Engineering a nanobody against the RNA-binding protein KhpA

The nanobody covers a stretch of β-sheet on KhpA, an RNA-binding protein from Chlamydiota, along with neighboring loops and a helical patch. The surface mixes acidic, basic and hydrophobic side chains. All structures and binding outcomes here are computed, not measured.

Target sequence: MKEFIEYLVKNLVEDPQSVSVNCYEGEPGVIVEIRVSQGDVGKVVGRKGMTIKALRTIASMVCARLGLKVRLELIE

Starting nanobody: EVQLQESGGGLVQAGGSLRLSCAASGSTISNYVLGWYRQAPGKQREVVAVIDTDDNAFYVDSVKGRFTISRDNAKNTVYLQMNSLKPEDTAVYYCNVRDEDDYSYREWGKGTLVTVSS

Structure prediction before any mutation:
Amino acid sequence: MKEFIEYLVKNLVEDPQSVSVNCYEGEPGVIVEIRVSQGDVGKVVGRKGMTIKALRTIASMVCARLGLKVRLELIE
Amino acid sequence: EVQLQESGGGLVQAGGSLRLSCAASGSTISNYVLGWYRQAPGKQREVVAVIDTDDNAFYVDSVKGRFTISRDNAKNTVYLQMNSLKPEDTAVYYCNVRDEDDYSYREWGKGTLVTVSS
């Protein structure tokens, strides 16, 4: 999960060196903490939030196979 | 536009408890994802706890079992009950509000300092 989300986010941003993804597991699920530079926040969010919503959907499908809920937290 | 104001921070001995409050104004919090984040001196801001619109609470491993996030929609306030505090919990704590499926709307509070002495 972490490496997959990290790969996707690094391909969305102008400063991939600042990208960091951490996963925190627990009940009822998982927090996925995404860090990017402040200038790249808009690239991860996308127009009308469409990009971050797509990332959340992908993460939710993976976590659903494990019976876990997921929250993506974008930190600048 | 939602305005956020944290309160309840302070100095507390290890093993002690504090309850942080985050009062919202400008809009109701009932349809937002709410969270508490913290930033220790010299470190990056990190997520602590999140509560979604269905009241599912998520916690990072370091606080699980000790912290409880909750909301009171009638008071337009989100809380963080912090028990069994440790010196490593020392940080400025921020509350956050955002749309569940659209991160384009996000607001942060100004932060409240929590210091845990050994």
């Amino acid at each position: 999960m972490k490496e997959f989300i990290e790969y996707l986010v690094k391909n969305l941003v102008e400063d991939p060196q600042s990208v960091s993804v951490n996963c925190y597991e627990g009940e009822p699920g998982v927090i996925v903490e995404i860090r990017v530079s402040q200038g790249d926040v808009g690239k991860v969010v996308g127009r009308k939030g469409m990009t971050i919503k797509a990332l959340r959907t992908i993460a939710s499908m993976v976590c659903a196979r494990l019976g876990l809920k997921v929250r993506l937290e974008l930190i600048e | 536009e939602v305005q956020l104001q944290e309160s309840g921070g302070g100095l507390v001995q290890a093993g002690g408890s504090l309850r942080l409050s985050c009062a919202a104004s400008g809009s109701t919090i009932s349809n937002y994802v709410l969270g508490w984040y913290r930033q220790a001196p010299g470190k990056q801001r990190e997520v602590v706890a999140v509560i979604d619109t269905d009241d599912n609470a998520f916690y990072v491993d370091s606080v699980k079992g000790r912290f409880t996030i909750s909301r009171d929609n009638a008071k337009n306030t989100v809380y963080l009950q912090m028990n069994s505090l440790k010196p490593e919990d020392t940080a400025v704590y921020y509350c956050n509000v955002r749309d569940e499926d659209d991160y384009s709307y996000r607001e942060w509070g100004k932060g409240t300092l929590v210091t845990v002495s050994s």

Numbering runs sequentially along each chain rather than following an antibody scheme. Each variant is made from the template, meaning the best design so far.

1. V33D+R106M. The binder's Val33, in CDR1, grazes target Arg71, and its Arg106, in CDR3, hydrogen-bonds to the backbone of target Leu74. The predicted effect is unfavorable for binding, so the starting design remains the template. No reliable complex emerges. Methionine cannot donate that hydrogen bond, but its effect cannot be separated from that of the aspartate.

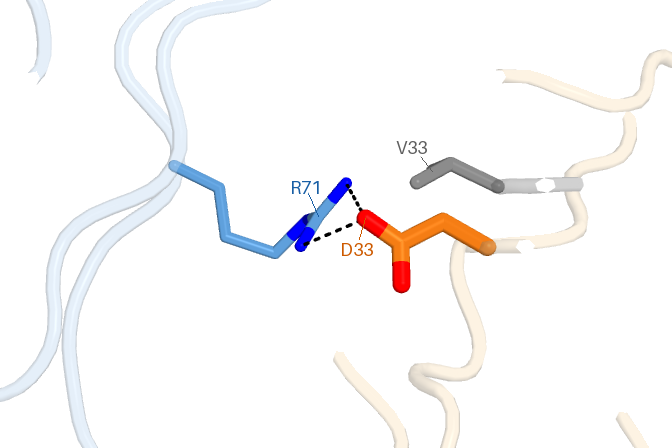
V33D beside target Arg71, with the old side chain in gray, the new one in orange and target residues in blue. These views use one predicted model apiece and draw its polar contacts as dashes; only those that persist from model to model count as bonds in the text.

2. D52Y+R98H+R106N. The binder's Asp52, in CDR2, rests against target Arg71. In CDR3, Arg98 sits near that same arginine, pairs with target Glu73 and bonds to the target's Leu72 backbone, while Arg106 bonds to target Leu74. After these replacements, the predicted affinity is lower. The pose is uncertain, though shorter, largely uncharged side chains may fail to reach the partners of the CDR3 arginines.

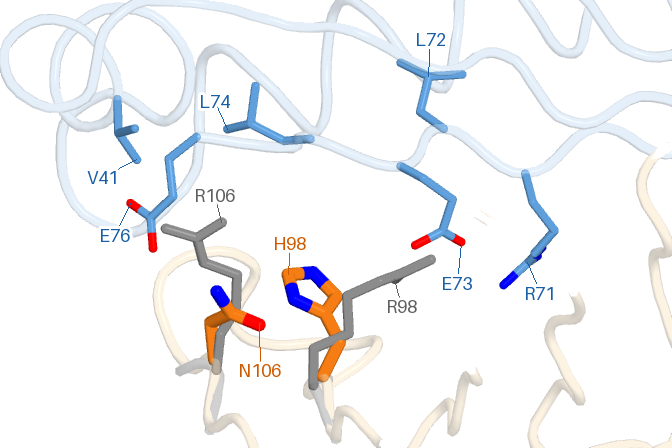
R98H+R106N, overlaid on the template's pose, near target Arg71, Leu72, Glu73 and Leu74.

3. N56H+F58L+R106Y. In CDR2, Asn56 touches target Lys69, and Phe58 lies across target Pro28, Gly29, Ile31, Lys69 and Arg71. Binder Arg106 supplies the bond to target Leu74. With these replacements, the modeled hold on the target loosens. No dependable pose is found; one plausible cost is that leucine covers the broad patch less well than a flat ring.

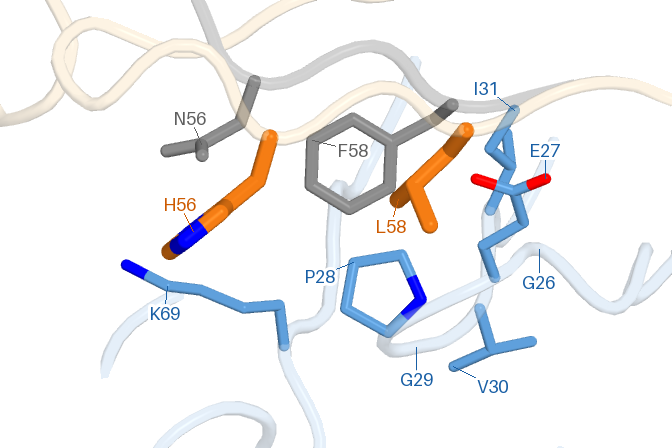
F58L+N56H near target Pro28, Gly29, Ile31 and Lys69.

4. F58Q+E100Y. This replaces the same CDR2 ring together with Glu100 in CDR3, which forms a salt bridge with target Arg71. The variant likely ranks far below the template as a binder. It cannot be placed with confidence, and losing nonpolar packing and a charge pair together may be why.

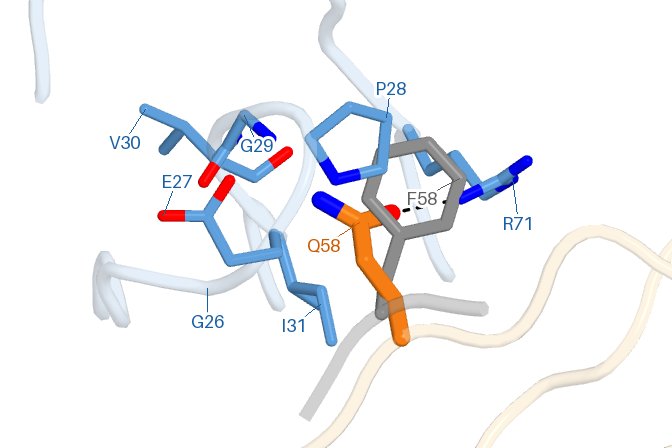
F58Q beside the target segment from Gly26 to Ile31 and target Arg71.

5. D99S+S104D. Both sit in CDR3, where Asp99 has no lasting target contact and Ser104 only brushes target Val45. In the model, the pair appears to leave binding about the same, and it is not carried forward. Neither new side chain engages the target steadily, which fits the outcome. Elsewhere, binder Tyr103 meets target Arg56 and binder Val50 leaves target Arg71.

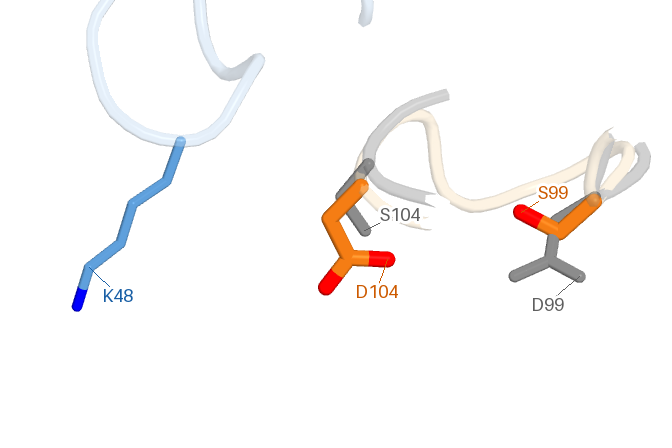
S104D+D99S near target Lys48, with the template overlaid on the new pose.

6. E100Q+D101W+Y103V. In CDR3, Glu100 and Asp101 form salt bridges with target Arg71 and Arg56, respectively, and Tyr103 lightly touches target Val45 and Ile52. The computed effect on binding is unfavorable. There is no trustworthy pose to inspect, but removing acids that face arginines probably weakens the charge match.

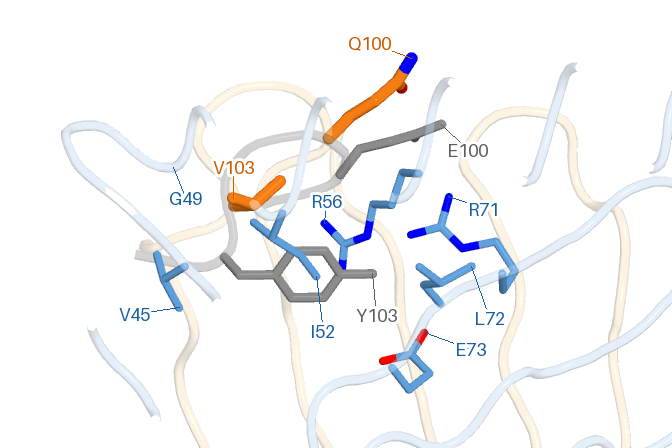
Y103V+E100Q with target Val45, Ile52, Arg56 and Arg71.

7. V33I+F58A+Y103E. Binder Val33 and Tyr103 make only glancing contacts, the former with target Arg71 and the latter with target Val45 and Ile52. Binder Phe58 covers the patch around target Ile31. After these replacements, the expected affinity is lower. The binding mode is unresolved. Alanine's methyl group cannot fill the space of a ring, making it a reasonable suspect, though it is not tested alone.

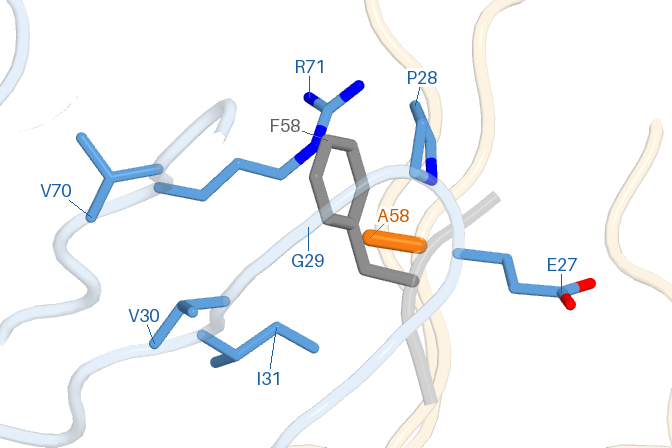
F58A facing target Pro28, Gly29, Ile31 and Arg71.

8. D52K+E100Y. The binder's Asp52 and Glu100 both contact target Arg71, by packing and by a salt bridge, respectively. With this pair, the predicted hold loosens sharply. No convincing complex forms. Removing both acids and adding a lysine plausibly turns attraction to that arginine into repulsion.

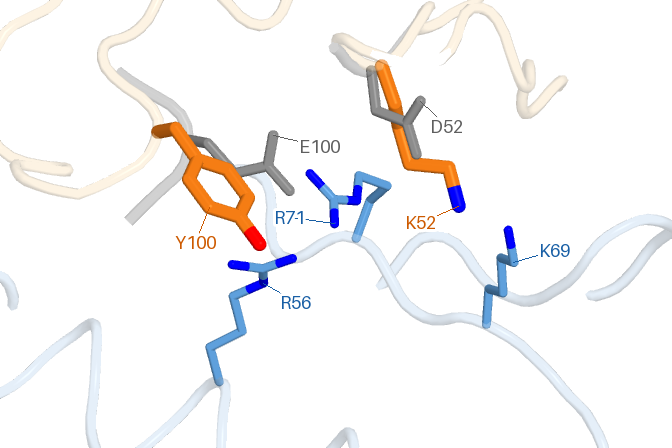
E100Y+D52K, overlaid on the template's pose, with target Arg56, Lys69 and Arg71.

9. T53S+D55G+N56E. In CDR2, Thr53 and Asp55 have no steady partner on the target, while Asn56 leans on target Lys69. This variant likely ranks alongside the template as a binder and is not kept. The new Glu56 forms a salt bridge with target Lys69 and touches target Pro28, while Ser53 and Gly55 of the binder stay unengaged. A surface charge pair may gain little over its interactions with water.

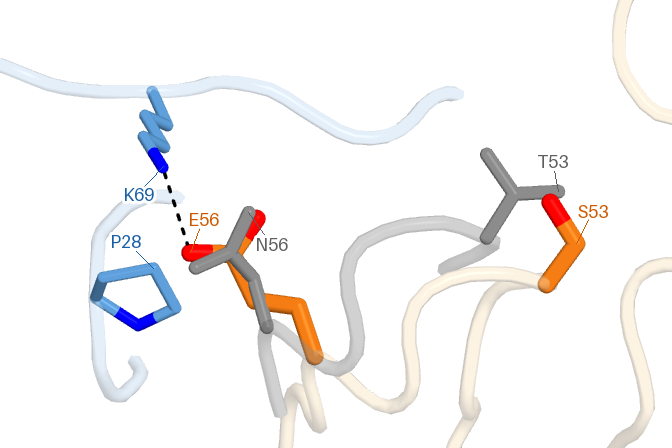
N56E+T53S with target Pro28 and Lys69.

10. D52Y+S104F. Binder Asp52 lies against target Arg71, and binder Ser104 skims target Val45. As modeled, the replacements appear to leave binding essentially unaffected, so the template stays. Tyr52 keeps the contact with target Arg71, and Phe104 finds no stable partner. The pose shifts, gaining framework contacts with target Asn22 and Tyr24 but losing those of binder Val50 and Asn56, changes that may cancel out.

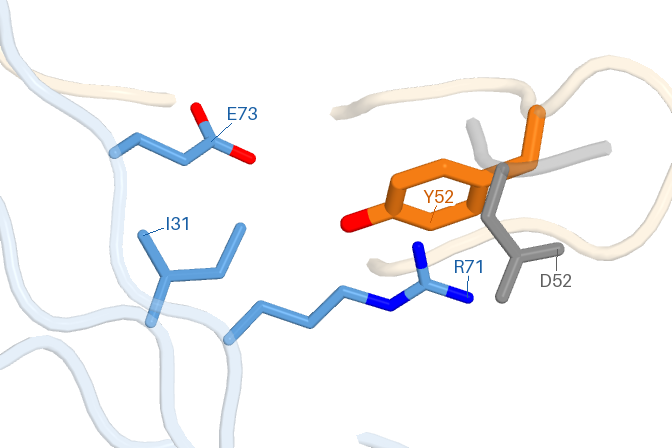
D52Y near target Ile31, Arg71 and Glu73.

11. V33D+V50L+Y103N. Val50, in CDR2, sits against target Arg71 and Glu73. Binder Val33 just reaches target Arg71, and binder Tyr103 grazes target Val45 and Ile52. The predicted effect is favorable for binding, and this variant becomes the template. Asp33 now packs against target Arg71, Leu50 extends to target Ile31, and Asn103 touches target Lys53 and hydrogen-bonds to target Arg56. Firmer contacts in place of marginal ones may explain the gain, but no single replacement can claim it; V33D was also in the weaker variant 1.

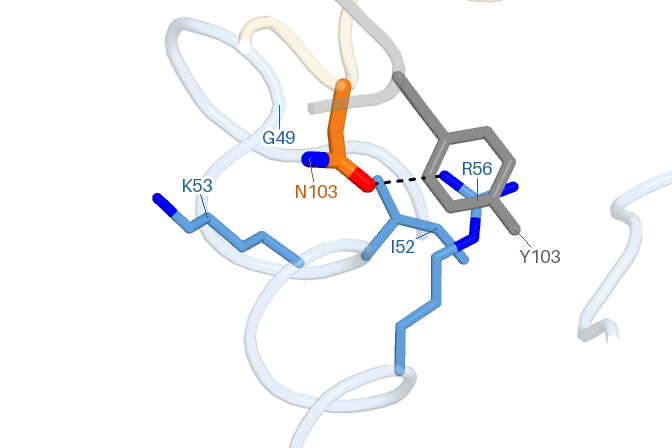
Y103N near target Ile52, Lys53 and Arg56, with the preceding template overlaid on the new pose.

12. D52E+F58W+R106M. In the new template, Asp52 only grazes target Lys69 and Arg71, Phe58 covers its usual patch, and Arg106 pairs with target Glu76. After these replacements, the predicted affinity is higher, and all are carried forward. The pose shifts, and binder Glu52 and Asp33 both form salt bridges with target Arg71. Trp58 adds target Val70 to the patch, and Met106 rests on target Ile75. A longer acid and a broader ring plausibly outweigh the hydrogen bonds that the framework loses to target Arg35 and Glu73.

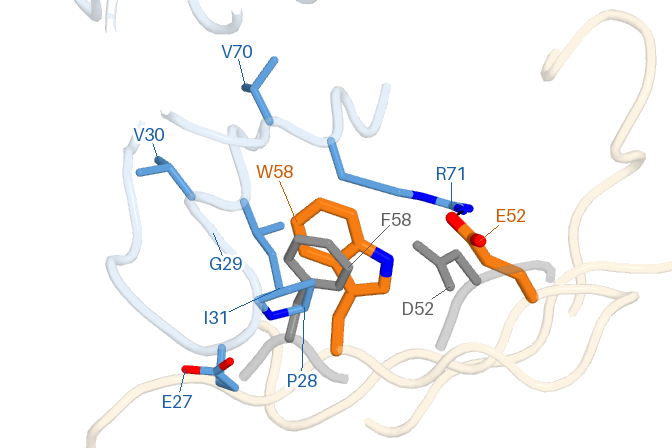
F58W+D52E with target Pro28, Ile31, Val70 and Arg71.

13. E52N+W58S. Binder Glu52 pairs with target Arg71, while binder Trp58 spans the target's Pro28 loop and adjoining strands. With these replacements, the computed hold on the target loosens greatly. No reliable pose remains, presumably because asparagine lacks the charge and serine lacks the packing surface.

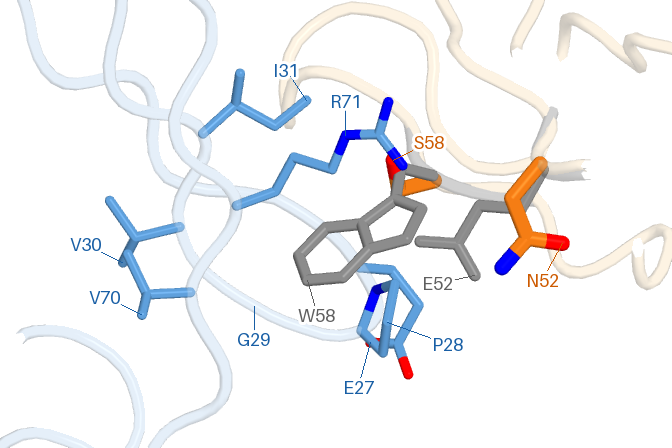
W58S+E52N, overlaid on the template's pose, with target Pro28, Ile31, Val70 and Arg71.

14. L50V+W58G+M106R. Binder Leu50 contacts target Ile31, Arg71 and Glu73, Trp58 covers the neighboring patch, and Met106 touches target Ile75. The variant is predicted to rank far below the template as a binder. Its placement is uncertain. Since Val50 and Arg106 simply restore starting residues, suspicion falls mainly on Gly58, which removes the binder's ring and adds backbone flexibility.

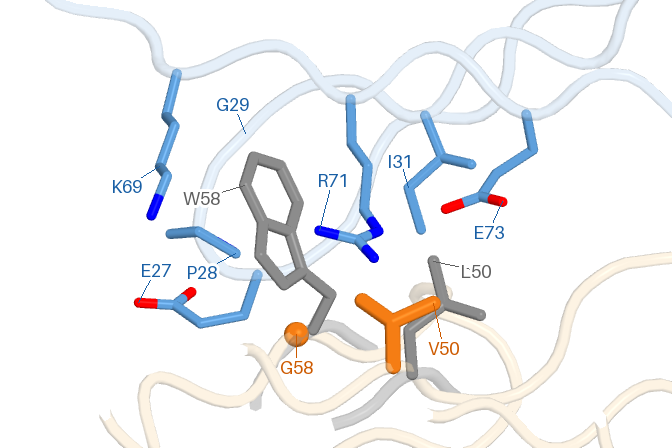
W58G+L50V near target Pro28, Ile31, Arg71 and Glu73.

15. D33I+W58I+R98F. Binder Asp33 and Arg98 form salt bridges with target Arg71 and Glu73, respectively, and binder Trp58 lies over the target's Ile31 patch. The modeled combination appears to impair binding severely. The contacts cannot be read reliably, but nonpolar replacements cannot keep either charge pair, and branched isoleucine is probably a poor substitute for a flat indole.

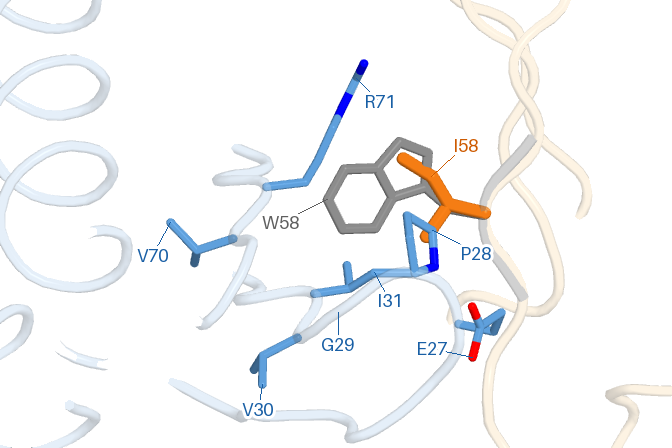
W58I, overlaid on the template's pose, facing target Pro28, Ile31, Val70 and Arg71.

16. L50V+S104D. Binder Leu50 packs against target Ile31, Arg71 and Glu73, while binder Ser104 has no steady contact. The predicted effect is strongly favorable for binding, and this variant becomes the template. Asp104 settles against target Val45 and Ile52 and forms a salt bridge with target Arg56, which binder Glu100 now pairs with too. Val50 keeps only its contact with target Arg71. Target Glu73 regains its hydrogen bond from binder Tyr37 but loses its salt bridge with binder Arg98. Acids gathering around target Arg56 are a likely source of the gain. However, Asp104 found no partner in variant 5, so any benefit seems to depend on the surrounding sequence, and L50V may contribute.

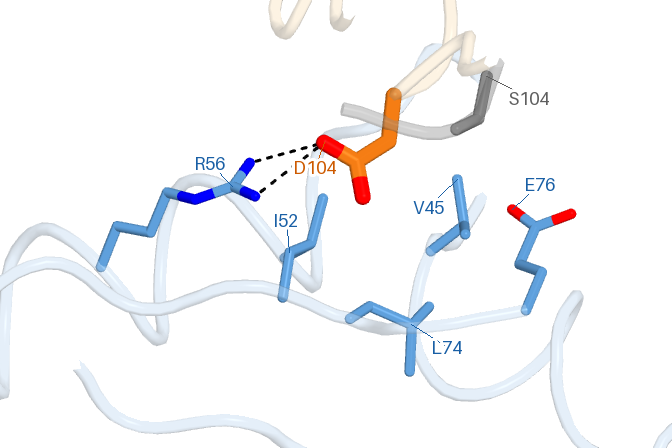
S104D with target Val45, Ile52 and Arg56.

The best design overall is variant 16, which is predicted to bind far better than the starting nanobody and has a confidently modeled interface. It carries V33D+D52E+F58W+Y103N+S104D+R106M, with position 50 back to valine.

Final sequence: EVQLQESGGGLVQAGGSLRLSCAASGSTISNYDLGWYRQAPGKQREVVAVIETDDNAWYVDSVKGRFTISRDNAKNTVYLQMNSLKPEDTAVYYCNVRDEDDNDYMEWGKGTLVTVSS

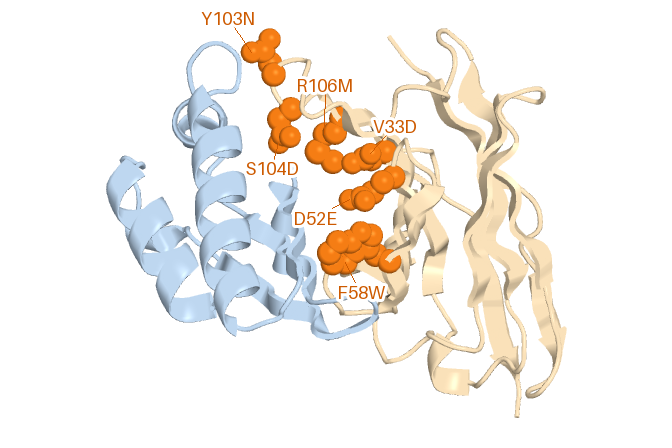
The whole final complex, with the target in pale blue, the binder in pale orange and side chains that differ from the start as orange spheres.

For this target, the predictions favor a large aromatic residue at binder position 58, with tryptophan covering target Pro28, Gly29, Ile31 and Lys69 through Arg71. They also favor acids facing the target's basic residues: binder Asp33 and Glu52 at target Arg71, binder Glu100 and Asp104 at target Arg56, and binder Asp101 at target Lys53.

Around that core, the best model has a small polar residue, binder Asn103, bonding to the backbone of target Gly49, and a modest hydrophobic one, binder Val50, against target Arg71. Binder Tyr37 and Arg98 meet target Glu73. The framework matters in this model too, with binder Arg45 and Val47 making backbone hydrogen bonds to target Arg35 and Glu33.

The predictions disfavor combinations that remove the ring at binder position 58, strip out salt-bridging acids, replace binder Arg98 or add positive charge beside target Arg71. Because every variant combines replacements, these preferences are inferred from patterns across variants, and the aromatic ring has the most consistent support.